# Shaping a nanobody against a Salmonella repeat protein

The surface covered by this nanobody lay across several helices and neighbouring loops of a tetratricopeptide repeat protein from Salmonella enterica. It offered a mixture of aromatic, aliphatic and polar side chains.

Target sequence: NILGYFYLNGKRGIKRDLQKGVQWYELAAAQGNADALINLGEIYYSGTQAPLDYARAFEFFDRAAKMGKSRALNYLAWMYTNGQFVDTDCRKAAELFAQGRTSFADDPHFQVTCEKDRQARAEAVAMREK

Starting nanobody: QVQLVESGGGSVQAGGSLRLSCAASGSTSSINAMGWFRQAPGKEREGVAALISDTGATYYADSVKGRFTVSLDNAKNTVYLQMNSLKPEDTALYYCAAGLNGVPILYFPALVAYWGQGTQVTVSA

The two are predicted to dock like this:
């Protein structure tokens, strides 16, 4: 895990090497290190150290969440809030934030986004019932 | 290739106000989140306030809610931190931070892509 950090950031005399950093994180993840899964998810979610890939980010965060990492739950909830890789699902996002022990449901962005989603769904249902 | 330059730090007595500025330059088109972190001597760096430019959403640490206001001037790529009712415990080196893809960097600090070098804020009792 720490070697992955050094390779990705070029610290302590180690040249920055994206592939080696990712390889070290994947090895740590295979040994049950859920923090390595979060780091991999962050790499693909941010798009700064590797090309942005929401599908891979989601998979890594989901694996970390299944290992009990609450930070991963917060990432998944954010992805459901914004419809990244998955369709927007504000109910699922709220459930995930609650499991992650964050009061993110009080977040202004979550509330604004989820009010818009609720209104759009209500309008769609109303149109179908005509 | 983004550079963040902070300004506006200084010394002030408790109860006073300061306004920090952070100008982003370089390849700024991908920046969608900007904010402020601080580090007091002997303590870990902590998030203070952040803003997502696409949505206008703002985020604050509990310790500064109601006293600090973050805002953004999109035309200048400059984020501001208005700090009111300052307390000695607000004394710290304040860092500007920028993130990509509209992430709320206060919630996900590992996703900060660019850091400034910091500006000192000192609040006297």
């Amino acid at each position: 895990n720490i070697l992955g950090y050094f390779y990705l950031n070029g610290k302590r005399g180690i040249k920055r090497d994206l592939q080696k950093g990712v390889q070290w994180y994947e090895l740590a993840a295979a040994q049950g290190n859920a923090d390595a899964l979060i780091n991999l998810g962050e790499i693909y979610y941010s798009g700064t150290q590797a090309p942005l890939d929401y599908a891979r980010a989601f998979e890594f965060f989901d694996r970390a969440a299944k290992m009990g990492k609450s930070r991963a739950l917060n990432y998944l909830a954010w992805m459901y809030t914004n419809g990244q890789f998955v369709d927007t699902d504000c109910r699922k996002a709220a459930e995930l934030f609650a499991q992650g022990r964050t009061s993110f449901a009080d977040d202004p962005h979550f509330q604004v986004t989820c009010e818009k989603d609720r209104q759009a769904r209500a309008e769609a249902v109303a149109m179908r019932e005509k | 290739q983004v550079q963040l330059v902070e300004s506006g730090g200084g010394s002030v007595q408790a109860g006073g106000s300061l306004r920090l500025s952070c100008a982003a330059s370089g390849s700024t088109s991908s920046i969608n989140a900007m904010g402020w972190f601080r580090q007091a001597p002997g303590k870990e760096r902590e998030g203070v306030a952040a803003l997502i430019s696409d949505t206008g959403a703002t985020y604050y640490a509990d310790s500064v809610k109601g006293r600090f206001t973050v805002s953004l001037d999109n035309a200048k790529n400059t984020v501001y931190l208005q700090m009111n009712s300052l307390k000695p415990e607000d004394t710290a080196l304040y860092y500007c931070a920028a993130g990509l893809n509209g992430v709320p960097i206060l919630y996900f600090p590992a996703l900060v892509a660019y850091w400034g070098q910091g500006t000192q804020v000192t609040v006297s009792a």

Residues were numbered sequentially along each chain, not by an antibody scheme. Every structure and every effect on binding came from a computational model, and none was measured. Each round mutated the running best, initially the starting nanobody, which the model could not place reliably on the target.

## The CDR2 and CDR3 loops

Round 1 changed A to P at position 57, in CDR2, and computed binding stayed about level. Proline restricts the backbone, but neither version had a dependable pose in which to judge its effect. The mutation was not kept.

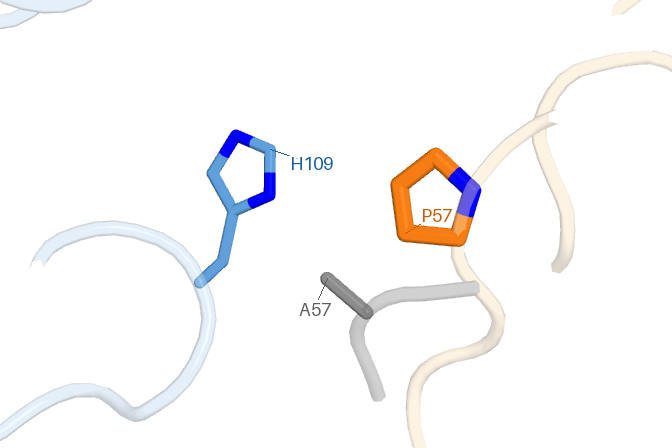
A to P at binder position 57, with the old side chain in gray, the new one in orange and target H109 in blue. Each close-up shows one of several predicted models, with close polar atoms joined by dashes; some don't hold up in repeat predictions, and the text doesn't count them.

Round 2 combined P to F at position 104 with Y to F at position 107, both in CDR3, and gave a predicted loss. With the binder's placement still uncertain, no contacts explained the result, and neither mutation could be blamed alone.

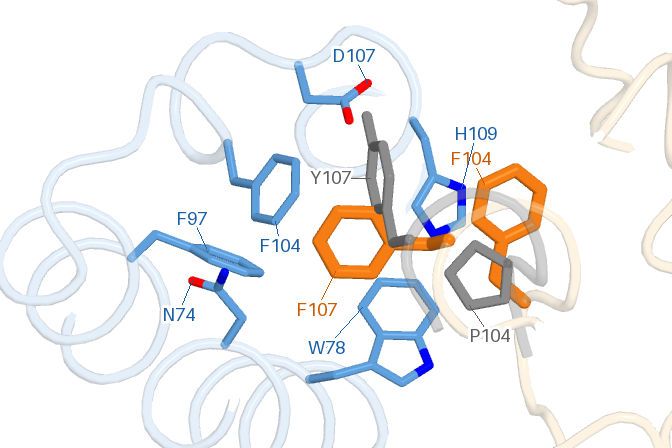
P to F at binder position 104 and Y to F at 107, with target residues including W78, F104 and D107.

Round 3 paired G to Q at position 102 with P to M at position 104, and the modelled interface improved. A credible pose emerged, in which binder Q102 made a backbone hydrogen bond to target N82 and lay against target H109, while binder M104 rested on target W78. Replacing a flexible glycine may have steadied CDR3, although this round could not separate the mutations. Both entered the running best.

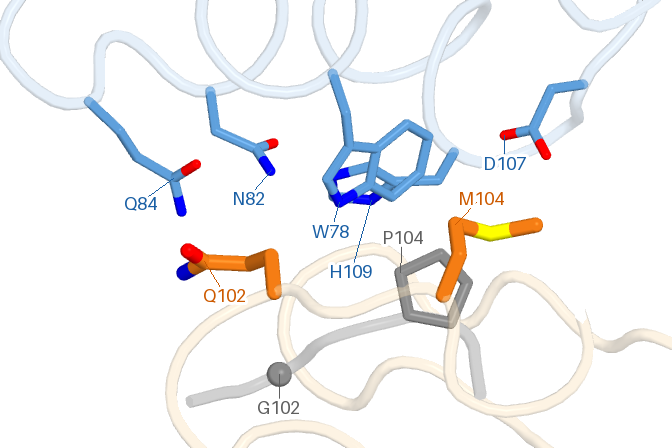
G to Q at binder position 102 and P to M at 104, with target W78, N82, Q84, D107 and H109.

In round 4, A to N at position 57 was predicted to diminish binding. The alanine had nestled against target P108 and H109, whereas the asparagine variant had no reliable pose. A larger, polar amide probably fitted this spot poorly, and alanine stayed.

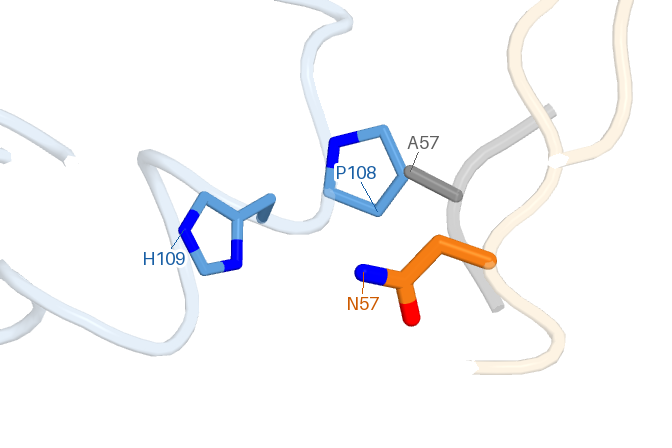
A to N at binder position 57, beside target P108 and H109.

Round 5 changed I to S at position 52, in CDR2, and L to W at position 111, in CDR3. Computed binding went down sharply. The isoleucine had touched target H109, and the leucine had sat among target E42, Y45, S46 and Y75; afterwards the binder could not be placed with confidence. Serine may have removed useful nonpolar surface, tryptophan may have crowded its neighbours, or both. The pair was discarded.

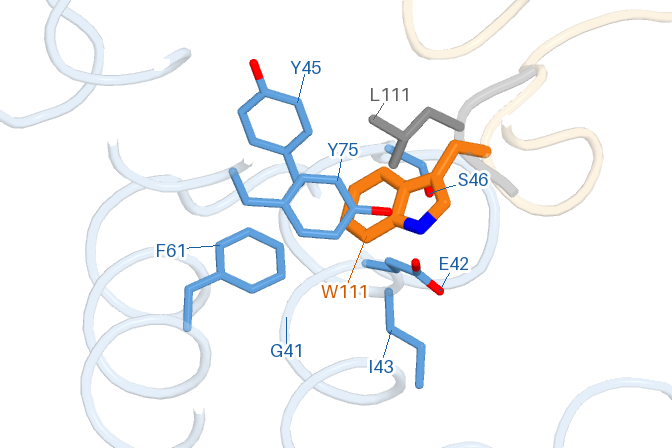
L to W at binder position 111, overlaid on the earlier pose near target E42, Y45, S46 and Y75.

## The aromatic patch around target W78

Round 6 changed F to Y at position 108, in CDR3, for a large predicted gain. The phenylalanine had contacted target N74 and Y75. Tyrosine kept the contact with target Y75 and reached target W78, both leaning on it and hydrogen bonding to it. The added hydroxyl apparently supplied a polar anchor while preserving a ring suited to these aromatic neighbours. This design became the running best.

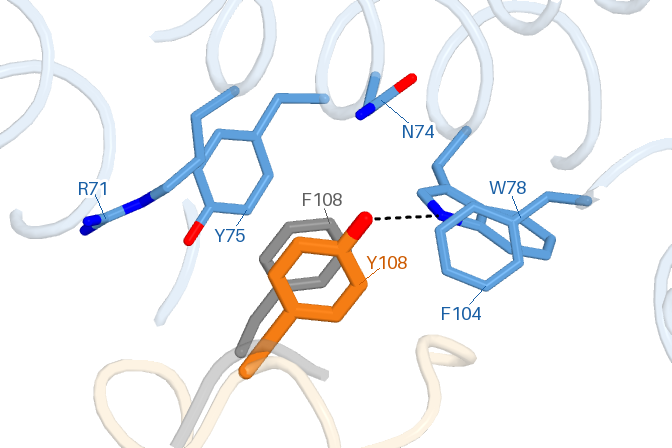
F to Y at binder position 108, with target N74, Y75, W78 and F104.

With Y to D at position 108, the round 7 variant was expected to be a far weaker binder. The tyrosine's contacts with target Y75 and W78 gave way to an unresolved pose. A short, charged aspartate presumably could not substitute for a ring here, so tyrosine remained.

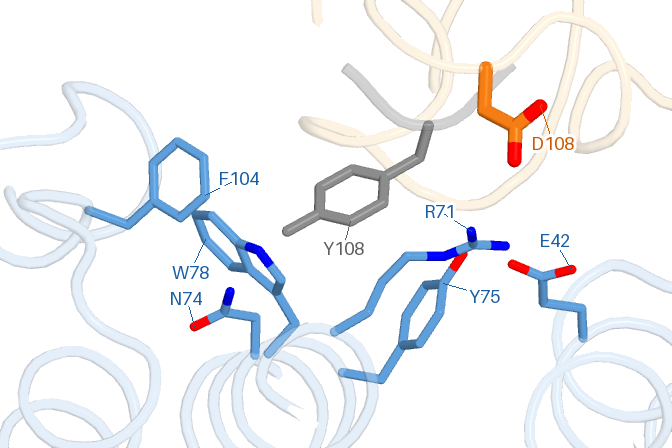
Y to D at binder position 108, overlaid on the earlier pose near target Y75, W78 and F104.

## Target H109 and its surroundings

In round 8, T to Q at position 55, in CDR2, made the modelled interface deteriorate. Threonine had hydrogen bonded to target H109 and touched both it and target V112. Glutamine kept the V112 contact but bonded to target T113 instead. Binder A57 also left target P108, and binder Q102 lost its bond to target Q84, suggesting that the longer side chain shifted both loops. It was not kept.

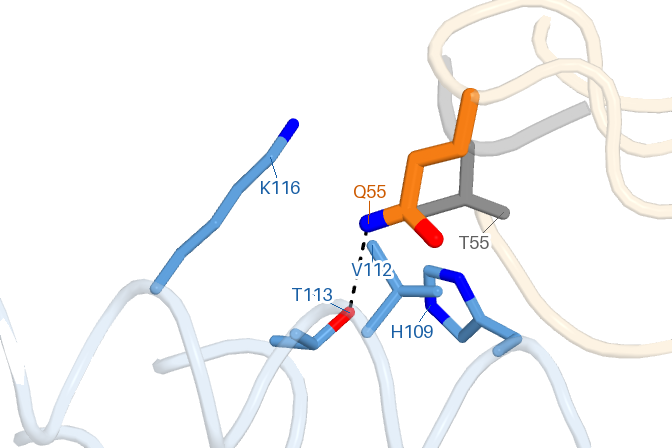
T to Q at binder position 55, with target H109, V112, T113 and K116.

Round 9 combined T to V at position 58 with Y to S at position 107, leaving predicted binding essentially unchanged. In CDR2, the threonine had lacked any lasting contact, and valine only grazed target P108. In CDR3, the tyrosine had rested on target F104, which serine scarcely reached. That ring contact seemed dispensable, unless the mutations offset each other. The running best stood.

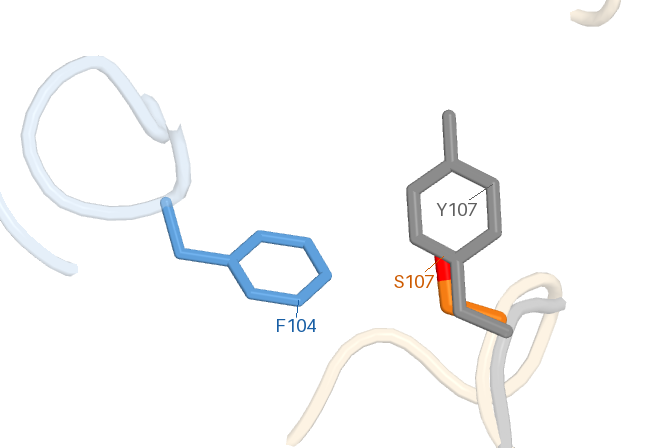
Y to S at binder position 107, beside target F104.

Round 10 changed Q to F at position 102 and brought a large predicted loss. Glutamine had lain against target H109, with backbone hydrogen bonds to target N82 and H109 and a further bond to target Q84. Phenylalanine merely brushed target Y45, while binder N101 and V103 lost their hold on that residue. New contacts from binder V103, M104 and L111 to target H109, W78 and E42, respectively, evidently did not replace the polar network. Glutamine stayed.

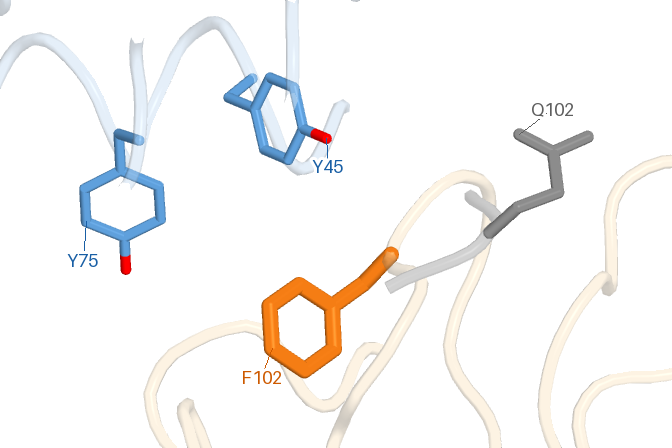
Q to F at binder position 102, with the old binder overlaid on the new pose near target Y45 and Y75.

Round 11 joined T to L at position 55 with V to I at position 103, and computed binding fell steeply. Leucine still touched target H109 and V112 but could not form threonine's hydrogen bond. Isoleucine, like valine, met target Y45 and W78. Binder Y107 gained contact with target D107, while binder Q102 lost its bond to target Q84 and its packing against target H109. The missing bonds were a plausible cause, but neither mutation was isolated, and both were dropped.

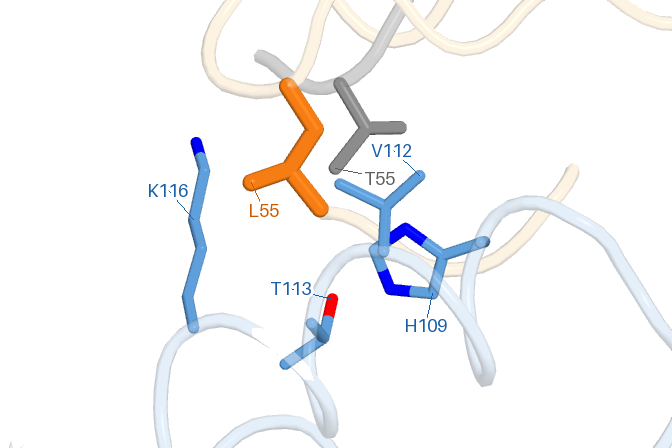
T to L at binder position 55, with target H109, V112, T113 and K116.

Q to Y at position 102, in round 12, was predicted to diminish binding. Tyrosine lay against target W78, N82 and H109 and hydrogen bonded to N82, but lacked glutamine's bonds to target Q84 and H109. Binder Y108 also lost its packing against target W78, while binder L111 reached target E42. Retaining a polar link may explain why tyrosine cost less than phenylalanine. The running best kept glutamine.

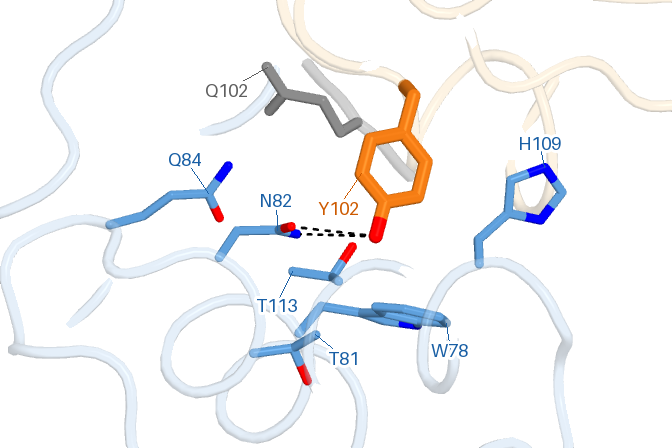
Q to Y at binder position 102, with target W78, N82, Q84 and H109.

Round 13 changed T to M at position 55, and the modelled interface deteriorated markedly. Methionine preserved contact with target H109 and V112 but not the hydrogen bond to H109. As in round 8, binder A57 parted from target P108 and binder Q102 lost its bond to target Q84. Nonpolar contact alone appeared insufficient, and threonine remained.

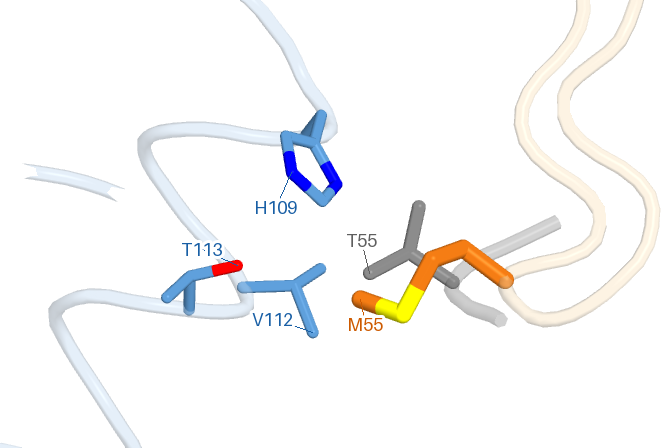
T to M at binder position 55, with target H109, V112 and T113.

## Packing against target W78 and H109

Round 14 changed M to P at position 104, restoring the starting residue, and computed binding went up. In the running best, methionine no longer held a steady target contact, whereas proline settled against target W78. Its compact ring may have suited the tryptophan while stiffening CDR3. Proline was carried forward, showing why a mutation accepted as half of a pair deserved a separate test.

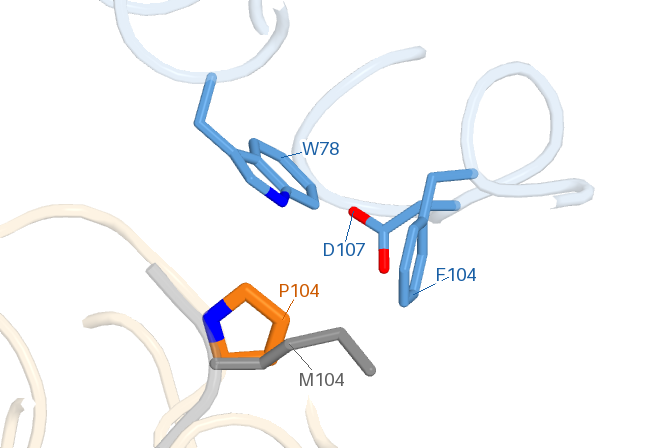
M to P at binder position 104, with target W78, F104 and D107.

In round 15, I to Q at position 52 was expected to make a much weaker binder. Both side chains touched target H109, and binder Y59 gained a hydrogen bond to that residue's backbone. In CDR3, however, binder L100 left target L52, binder N101 lost its bond to target Y54, and binder Q102 stopped packing against target H109. The branched, nonpolar isoleucine may have helped position both loops, and it was retained.

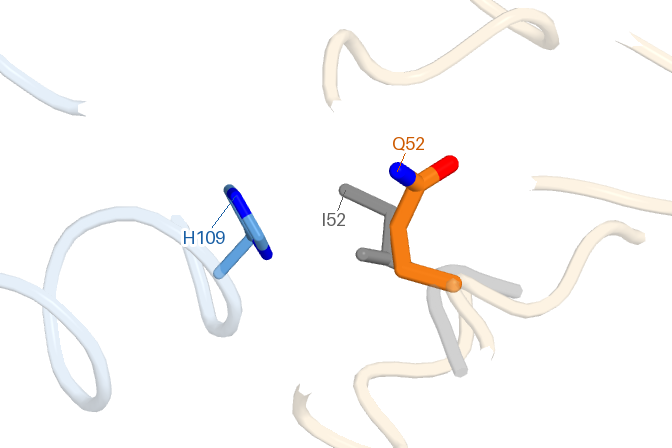
I to Q at binder position 52, beside target H109.

## The whole interface

The best design came from round 14. It had a confidently modelled interface and was expected to be a far stronger binder than the start, from which it differed only by G to Q at position 102 and F to Y at position 108.

Final nanobody: QVQLVESGGGSVQAGGSLRLSCAASGSTSSINAMGWFRQAPGKEREGVAALISDTGATYYADSVKGRFTVSLDNAKNTVYLQMNSLKPEDTALYYCAAGLNQVPILYYPALVAYWGQGTQVTVSA

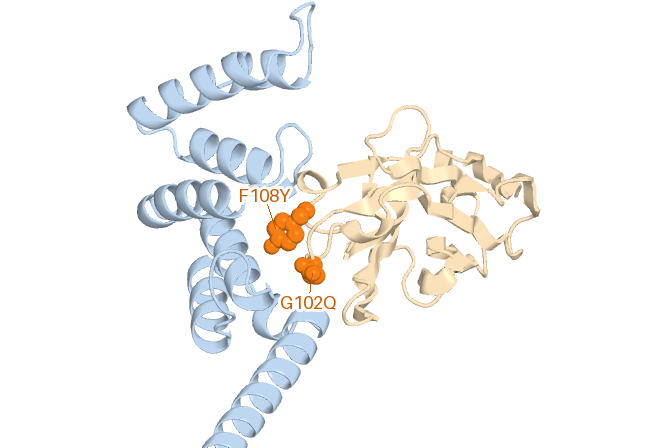
The final complex, with the target in pale blue, the binder in pale orange and side chains differing from the start as orange spheres.

In CDR3, the predictions favored glutamine at position 102, linking target N82, Q84 and H109, and tyrosine at 108, lying against target Y75, W78 and F104 with a hydrogen bond to W78. Proline at 104 was preferred to methionine beside the same tryptophan. Binder N101 added hydrogen bonds, and binder L100, V103 and L111 added nonpolar contacts, although none was tested alone.

In CDR2, the predictions favored a close fit around target H109: nonpolar isoleucine at 52, short, hydrogen-bonding threonine at 55 and small alanine at 57. They argued against polar replacements at binder position 52, longer side chains at 55, asparagine at 57, aromatic rings at 102 and aspartate at 108.